Mutations in a nanobody designed against a Rickettsiales protein

Target sequence: MNIYNYSTFEISNLEQINSLKKTFKNEKINVIHSFKSLIWQGPFYVKEINKKIDFTKINYIVETNNNLGLIISLIDMGIKKISISNSLDKNVEDKILSIAKKKDVEIYFTKKFKKKKLNFTYKGTQ

Starting nanobody sequence: EVQLVESGGGVVQPGGSLRLSCVASRISIRLKTMAWYRQTPGNQRDWLATITNIATTDYADSVKGRFTVSRDNAKNTVYLQMNSLRPEDTALYYCRDESLDYWGQGTLVTVSS

Backbone model:
């Protein structure tokens, strides 16, 4: 199945992933770790989540917003699926393609995912 | 403007083989997920095969074991090798850039005795 057709949810932590697993027991889903969360959490936080993912149930995708240094760091940490915002300059594409092929990293486009929201009580009640 | 141009369709007898090509222009496919679809009259387009930027593939059950998708990034081209063709494989075959939602014009495959 095309990865863009799986039910897709934006997340920022493992607790949200675990809640989704309980809700969607019988289907494989996508979770996108938002760039907004990643930039303050850091790539080591994402690495620790990645170690705990059941990849038979979850496609864990990390949003990178075309940041080359971040993409390289995530690949080095074992992230297997990343998303980018748009097409890249050819020289940047060549570098990413080489590293992604070497490390078996799939590259997707964030805007193609149809993200759904879950109703979590932590979202704030202002 | 982005173009995907399919070719290689034609008339073939049951049990025969065809190789379809899809050449992209004005975009690079190197980081893209690409796919093949087919359509019969009065029906929606059916997904057949997908290939990622790292050449990981997936297939619909109806074609698994008979069809093989591949890519040649240097030629900016995606292929569909179709073996053991059956009359029910008769359709218009489309290439799609799944990342940008672009479609080709299609190439007709007719399998008949």
């Amino acid at each position: 199945m095309n990865i863009y057709n799986y039910s897709t949810f934006e997340i920022s932590n493992l607790e949200q992933i675990n809640s989704l697993k309980k809700t969607f027991k019988n289907e494989k889903i996508n979770v996108i770790h938002s760039f907004k969360s990643l930039i303050w959490q850091g790539p080591f936080y994402v690495k620790e989540i990645n170690k705990k993912i059941d990849f038979t149930k979850i496609n864990y995708i990390v949003e990178t917003n075309n940041n080359l240094g971040l993409i390289i760091s995530l690949i080095d940490m074992g992230i297997k699926k990343i998303s980018i915002s748009n097409s890249l300059d050819k020289n940047v594409e060549d570098k990413i393609l080489s590293i992604a092929k070497k490390k078996d990293v799939e590259i997707y486009f964030t805007k193609k995912f149809k993200k759904k929201k879950l109703n979590f009580t932590y979202k704030g009640t202002q | 403007e982005v173009q995907l141009v399919e070719s290689g369709g034609g008339v073939v007898q049951p049990g025969g083989s065809l190789r379809l090509s899809c050449v992209a222009s004005r975009i690079s496919i190197r980081l893209k997920t690409m796919a093949w679809y087919r359509q019969t009259p009065g029906n929606q387009r059916d997904w057949l095969a997908t290939i990622t930027n790292i050449a990981t593939t997936d297939y619909a059950d109806s074609v698994k074991g008979r069809f093989t998708v591949s890519r040649d990034n240097a030629k900016n081209t995606v292929y569909l090798q179709m073996n053991s063709l059956r009359p029910e494989d008769t359709a218009l075959y489309y290439c799609r850039d799944e990342s940008l939602d672009y479609w080709g014009q299609g190439t007709l495959v007719t399998v008949s005795s």

The target is an Orn/DAP/Arg decarboxylase 2 N-terminal domain-containing protein from a Rickettsiales bacterium, possibly just one domain of it. The site spans a helix carrying Glu93 and Leu97, a strand from Glu106 to Phe109, nearby Lys112 and the first residues of the chain. The nanobody meets it mainly through its three binding loops, CDR1, CDR2 and CDR3. Residues are numbered sequentially along each chain, not by an antibody scheme.

All structures and effects on binding here come from computer prediction, not from experiment. Each mutant changes the nanobody and is compared with the baseline, the best design up to that point.

1. What does Ser99Asp do in CDR3? It is expected to help, and the mutant becomes the baseline. Serine only rests against the target's Phe109, whereas aspartate keeps that contact and also hydrogen-bonds to the target's Tyr4, whose hydroxyl suits a carboxylate partner. In CDR1, Ser28 gains a hydrogen bond to the target's Glu93 while Arg30 loses its salt bridge to that residue.

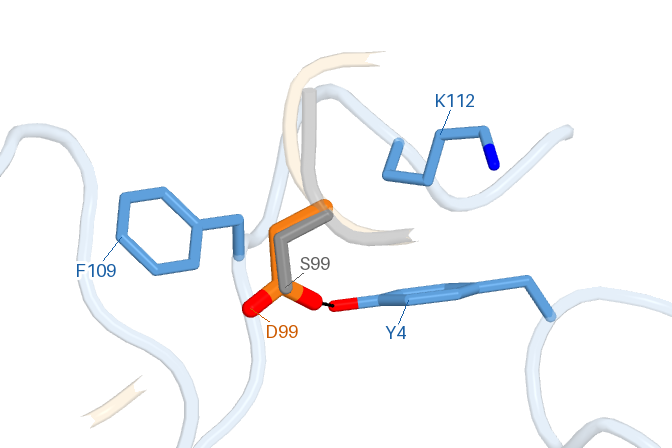
Ser99Asp near target Tyr4, Phe109 and Lys112, with the old side chain gray, the new one orange and target residues blue. These views use one predicted model apiece and draw its polar contacts as dashes; only those that persist from model to model count as bonds in the text.

2. How does Ser28Val, in CDR1, compare? It scores far below the baseline, with no reliable binding pose. Valine cannot replace the hydrogen bond from serine to the target's Glu93, and its branched, nonpolar side chain may sit poorly beside that acid.

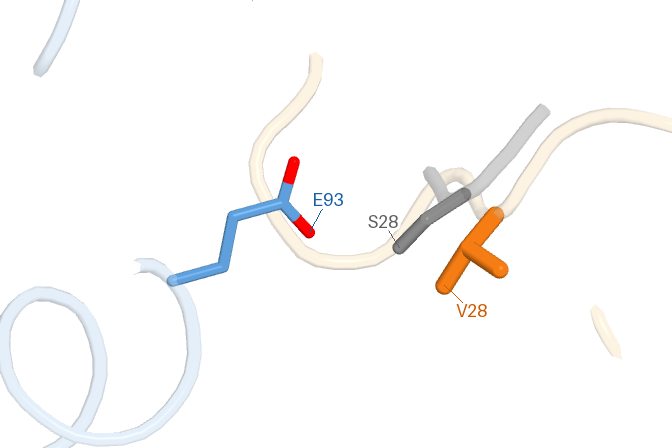
Ser28Val beside target Glu93.

3. What follows from Thr33Asp, also in CDR1? The mutation is predicted to be very harmful, leaving the complex without a convincing arrangement. Threonine only grazes the target's Ile107 and Tyr108, so lost contacts explain little. A partly buried charge may be the cost.

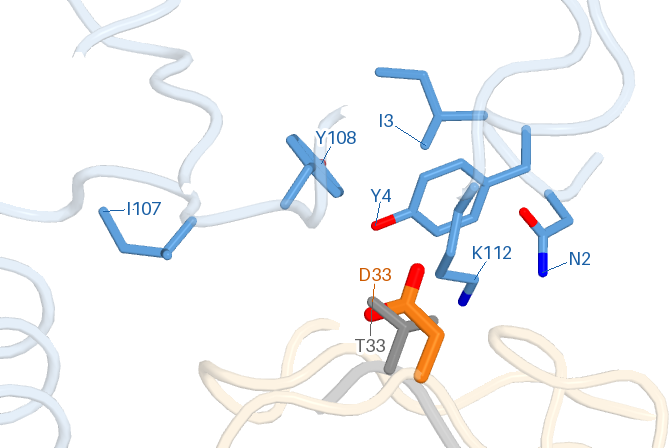
Thr33Asp with target Ile107, Tyr108 and neighboring residues.

4. What happens when Asn53Trp in CDR2 is combined with Leu100Arg in CDR3? The pair is expected to hurt badly, and no dependable pose emerges. Asn53 hydrogen-bonds to the backbone of the target's Val105 and Ile107, an arrangement bulky tryptophan is unlikely to copy. Leu100 only brushes the target's Phe109. Either mutation, or both, could be responsible.

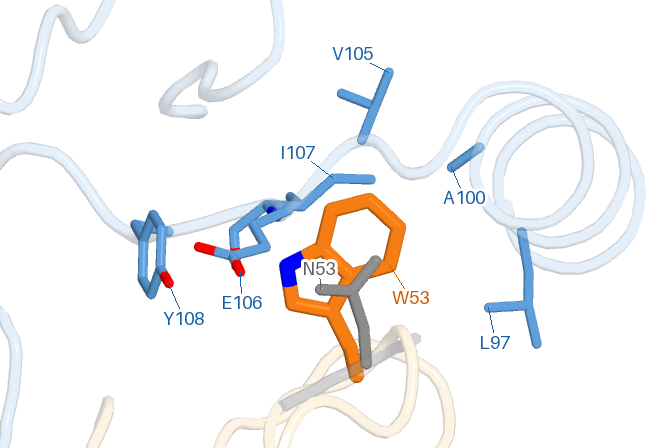
Asn53Trp, laid onto the earlier design's pose, near target Val105, Glu106 and Ile107.

5. How does CDR3 respond to Asp101Glu? This mutant is predicted to bind much more weakly and cannot be placed with confidence. Aspartate forms a salt bridge with the target's Lys112. Glutamate has the same charge, so its extra length is the likely problem.

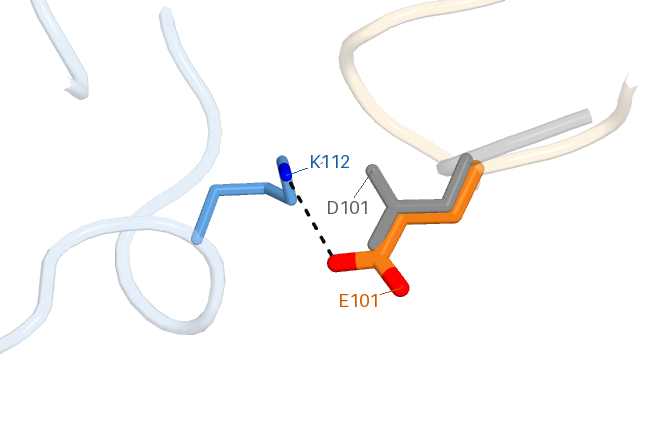
Asp101Glu beside target Lys112.

6. Does Arg30Asn in CDR1 make a difference? It is predicted to be harmless but no improvement, so the baseline stays. A hydrogen bond replaces the salt bridge to the target's Asp94, and contact with the target's Leu97 remains. The positive charge seems dispensable.

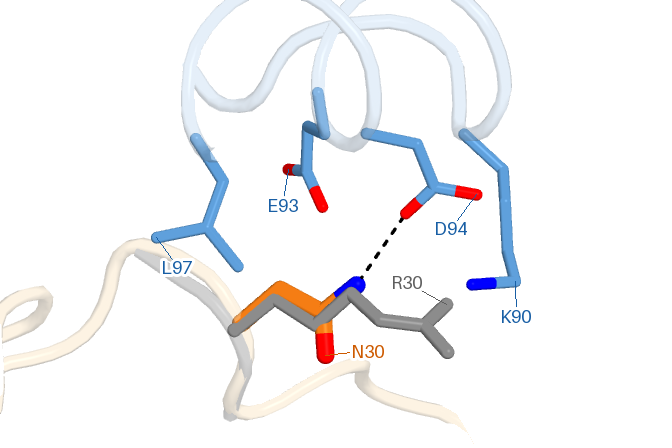
Arg30Asn near target Glu93, Asp94 and Leu97.

7. What is the effect of Asp99Glu in CDR3? The mutant scores far below the baseline, and its position on the target becomes uncertain. Aspartate fits against the target's Tyr4 and Phe109, hydrogen-bonding to the former. Since serine also supports a pose, the space may suit only short side chains.

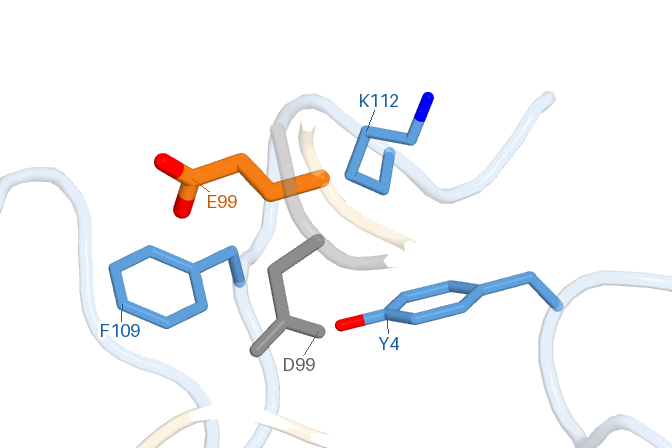
Asp99Glu near target Tyr4, Phe109 and Lys112.

8. And Glu98Asn, one position earlier? It is expected to hurt severely, with no trustworthy pose. Glutamate hydrogen-bonds to the target's Asn2, lies against its Tyr4 and makes a backbone hydrogen bond with its Lys112. Asparagine is both shorter and neutral, so lost reach or lost charge could be the cause.

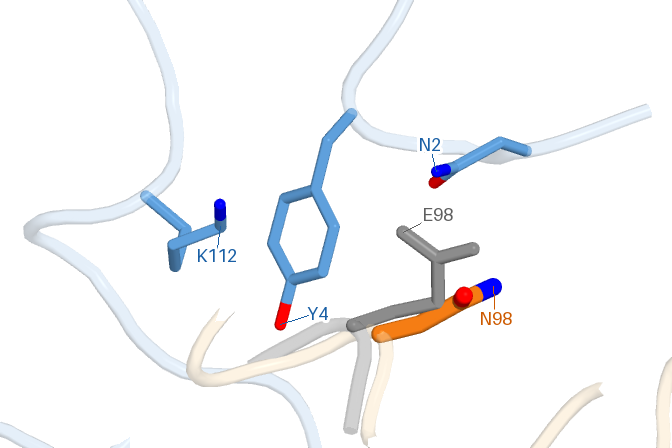
Glu98Asn among target Asn2, Tyr4 and Lys112.

9. How does Asp101Met fare in CDR3? Much weaker binding is predicted, and the model settles on no clear pose. Methionine cannot form aspartate's salt bridge with the target's Lys112 and, like glutamate, may be too long.

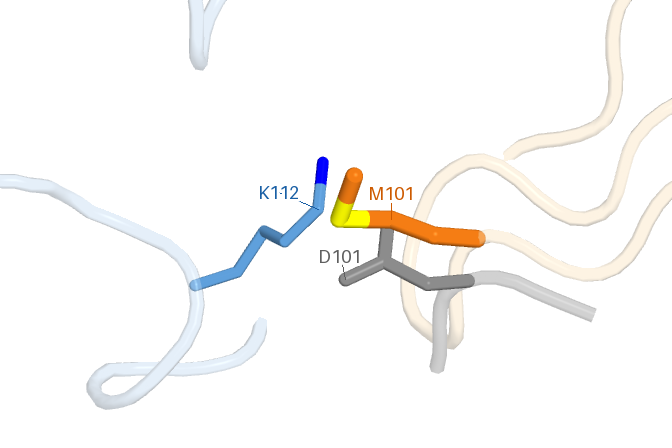
Asp101Met beside target Lys112.

10. What does Leu31Tyr do in CDR1? The mutant is predicted to bind more tightly and becomes the baseline. Leucine touches the target's Leu88, Glu93 and Leu97. Tyrosine keeps these contacts, reaches the target's Ile84 and Phe109, and hydrogen-bonds to its Ser87 and the backbone of its Leu88. The ring probably fills a largely nonpolar hollow while the hydroxyl finds polar partners. Meanwhile, Arg30 regains its salt bridge to the target's Glu93, and Ser28 loses its bond there.

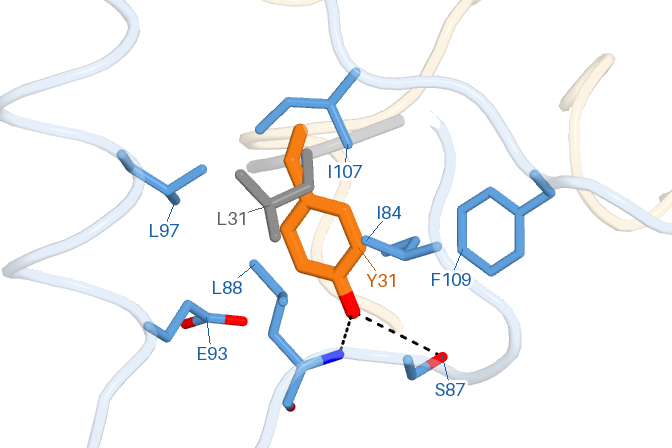
Leu31Tyr among target Ile84, Ser87, Leu88, Glu93, Leu97, Ile107 and Phe109.

11. What comes of Asp58Glu in CDR2? It scores about level with the baseline and is not kept. Aspartate hydrogen-bonds to the backbone of the target's Met1, while the longer glutamate bonds to the target's Tyr6 instead, apparently an even trade.

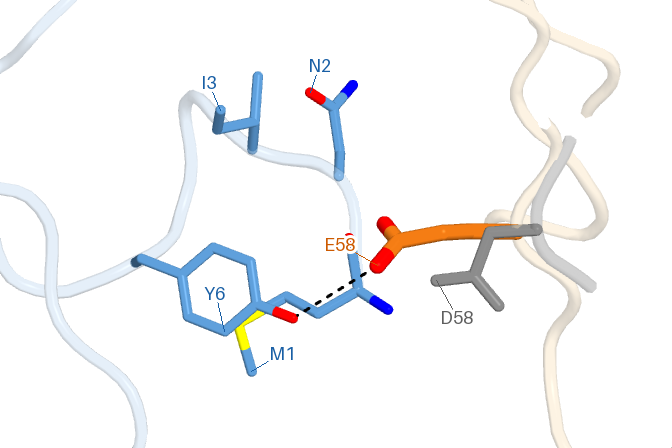
Asp58Glu near target Met1 and Tyr6.

12. Where does Asp101Ser leave the design? It scores below the baseline and is dropped. The salt bridge with the target's Lys112 gives way to a hydrogen bond. Serine is short and polar enough to keep the link, but probably holds lysine less firmly without a charge.

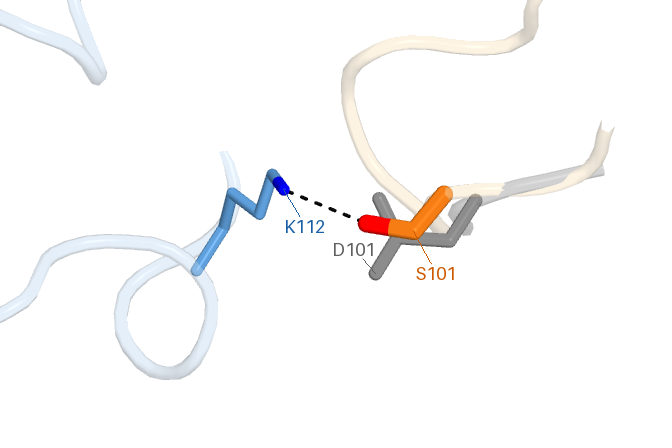
Asp101Ser beside target Lys112.

13. What does Asp101Glu do now that the baseline carries Tyr31? It is again predicted to be very harmful. This time there is a pose, and the salt bridge with the target's Lys112 survives, but Asn53 no longer nestles against the target's Ile107, nor Leu100 against its Phe109. The longer side chain may keep its partner by displacing other parts of the interface.

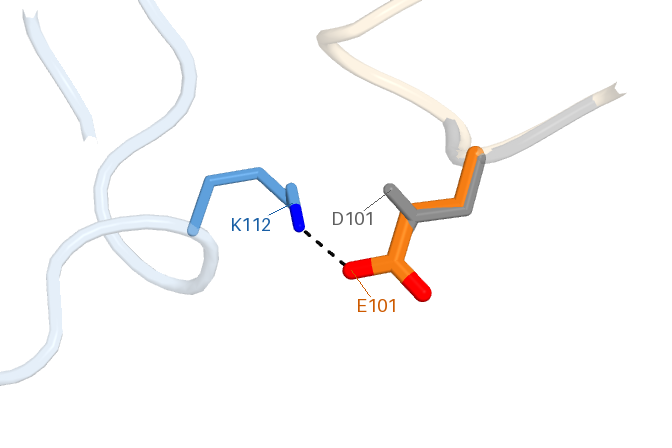
Asp101Glu next to target Lys112.

14. How does Arg30Lys in CDR1 compare? No real change in binding is expected, and the baseline stands. Arginine forms salt bridges with the target's Glu93 and Asp94, while lysine keeps only the second. Both touch the target's Leu97. Charge pairing here again seems to add little.

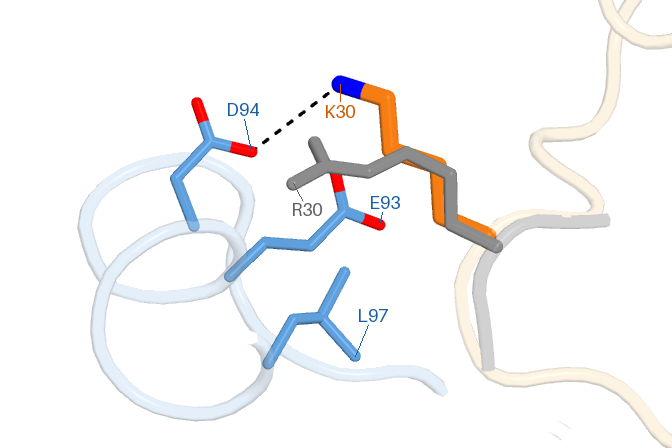
Arg30Lys near target Glu93, Asp94 and Leu97.

15. What happens with Arg30Ala and Lys32His together in CDR1? The pair is predicted to be helpful and is carried forward as the baseline. Alanine gives up both salt bridges and only skims the target's Leu97, while histidine lies against the target's Phe109, as lysine does. Ser28 recovers its hydrogen bond to the target's Glu93, and Tyr31 gains contact with the target's Ile107. The loop may settle better, but neither mutation can be credited alone.

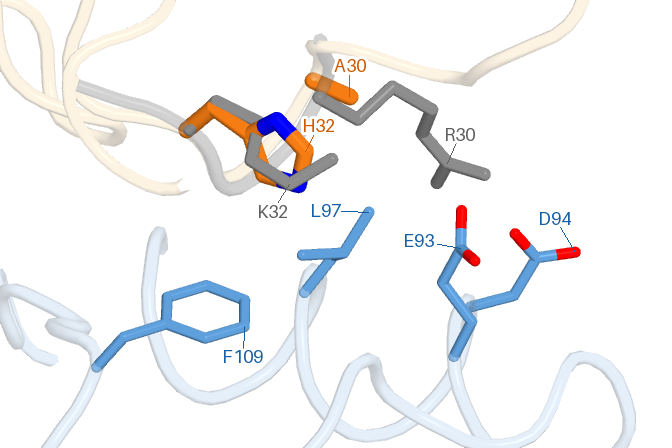
Arg30Ala and Lys32His with target Glu93, Asp94, Leu97 and Phe109.

16. Does Thr50Ser in CDR2 matter? It is expected neither to help nor to hurt, and is not adopted. Both residues make only glancing contact with the target's Asn2, so threonine's methyl group seems unimportant.

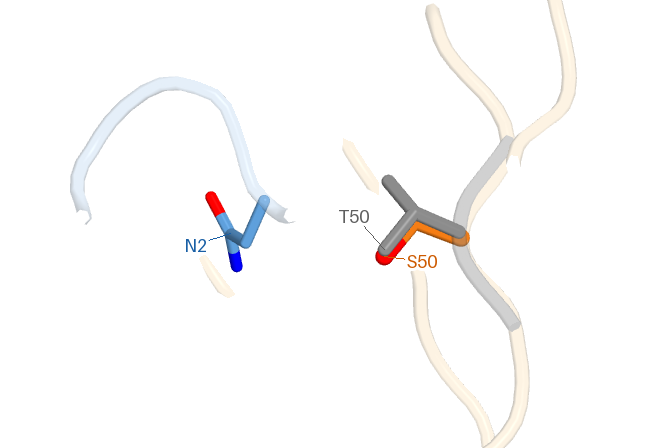
Thr50Ser near target Asn2.

17. What about Thr52Leu, in the same loop? It scores far below the baseline, with no credible pose. Threonine sits against the target's Glu106. Leucine is larger and wholly nonpolar, and may crowd that acid or disturb the backbone hydrogen bonds made by the nanobody's Asn53.

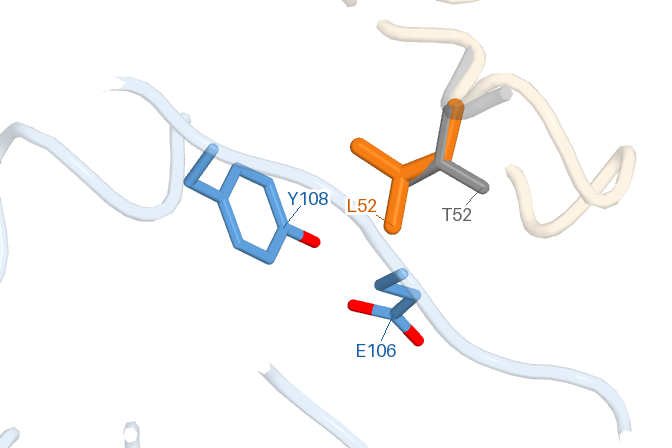
Thr52Leu, laid onto the earlier design's pose, near target Glu106 and Tyr108.

The best design overall is mutant 15, carrying Arg30Ala, Leu31Tyr, Lys32His and Ser99Asp. It scores far above the starting nanobody, though its modelled interface is only moderately certain.

Final nanobody sequence: EVQLVESGGGVVQPGGSLRLSCVASRISIAYHTMAWYRQTPGNQRDWLATITNIATTDYADSVKGRFTVSRDNAKNTVYLQMNSLRPEDTALYYCRDEDLDYWGQGTLVTVSS

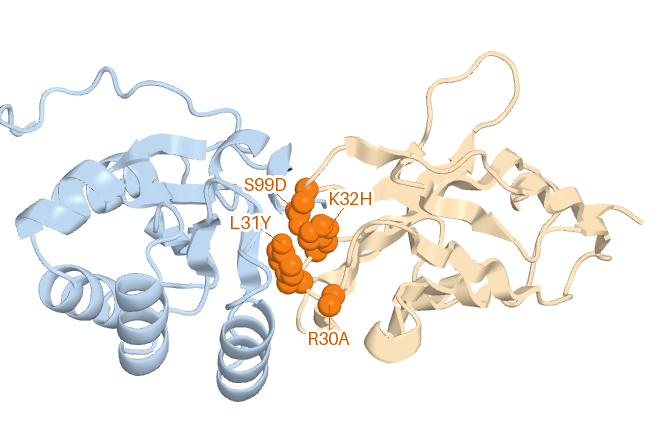
The final complex, with the target pale blue, the nanobody pale orange and side chains that differ from the start as orange spheres.

What does this target want from a binder? In CDR1, the predictions favor tyrosine at 31, filling the space among the target's Leu88, Leu97, Ile107 and Phe109, and a small polar serine at 28 beside the target's Glu93. Position 30 needs no charge, and alanine there is favored together with histidine at 32. In CDR2, they favor keeping Thr52 and Asn53 along the target's strand, while positions 50 and 58 tolerate conservative swaps. In CDR3, they favor acids of particular lengths: Glu98 for the target's Asn2, Asp99 for its Tyr4 and Asp101 for its Lys112.

The changes to avoid are longer side chains at 99 or 101, loss of the charge at 101, asparagine at 98, valine at 28, aspartate at 33, leucine at 52, and tryptophan at 53 combined with arginine at 100.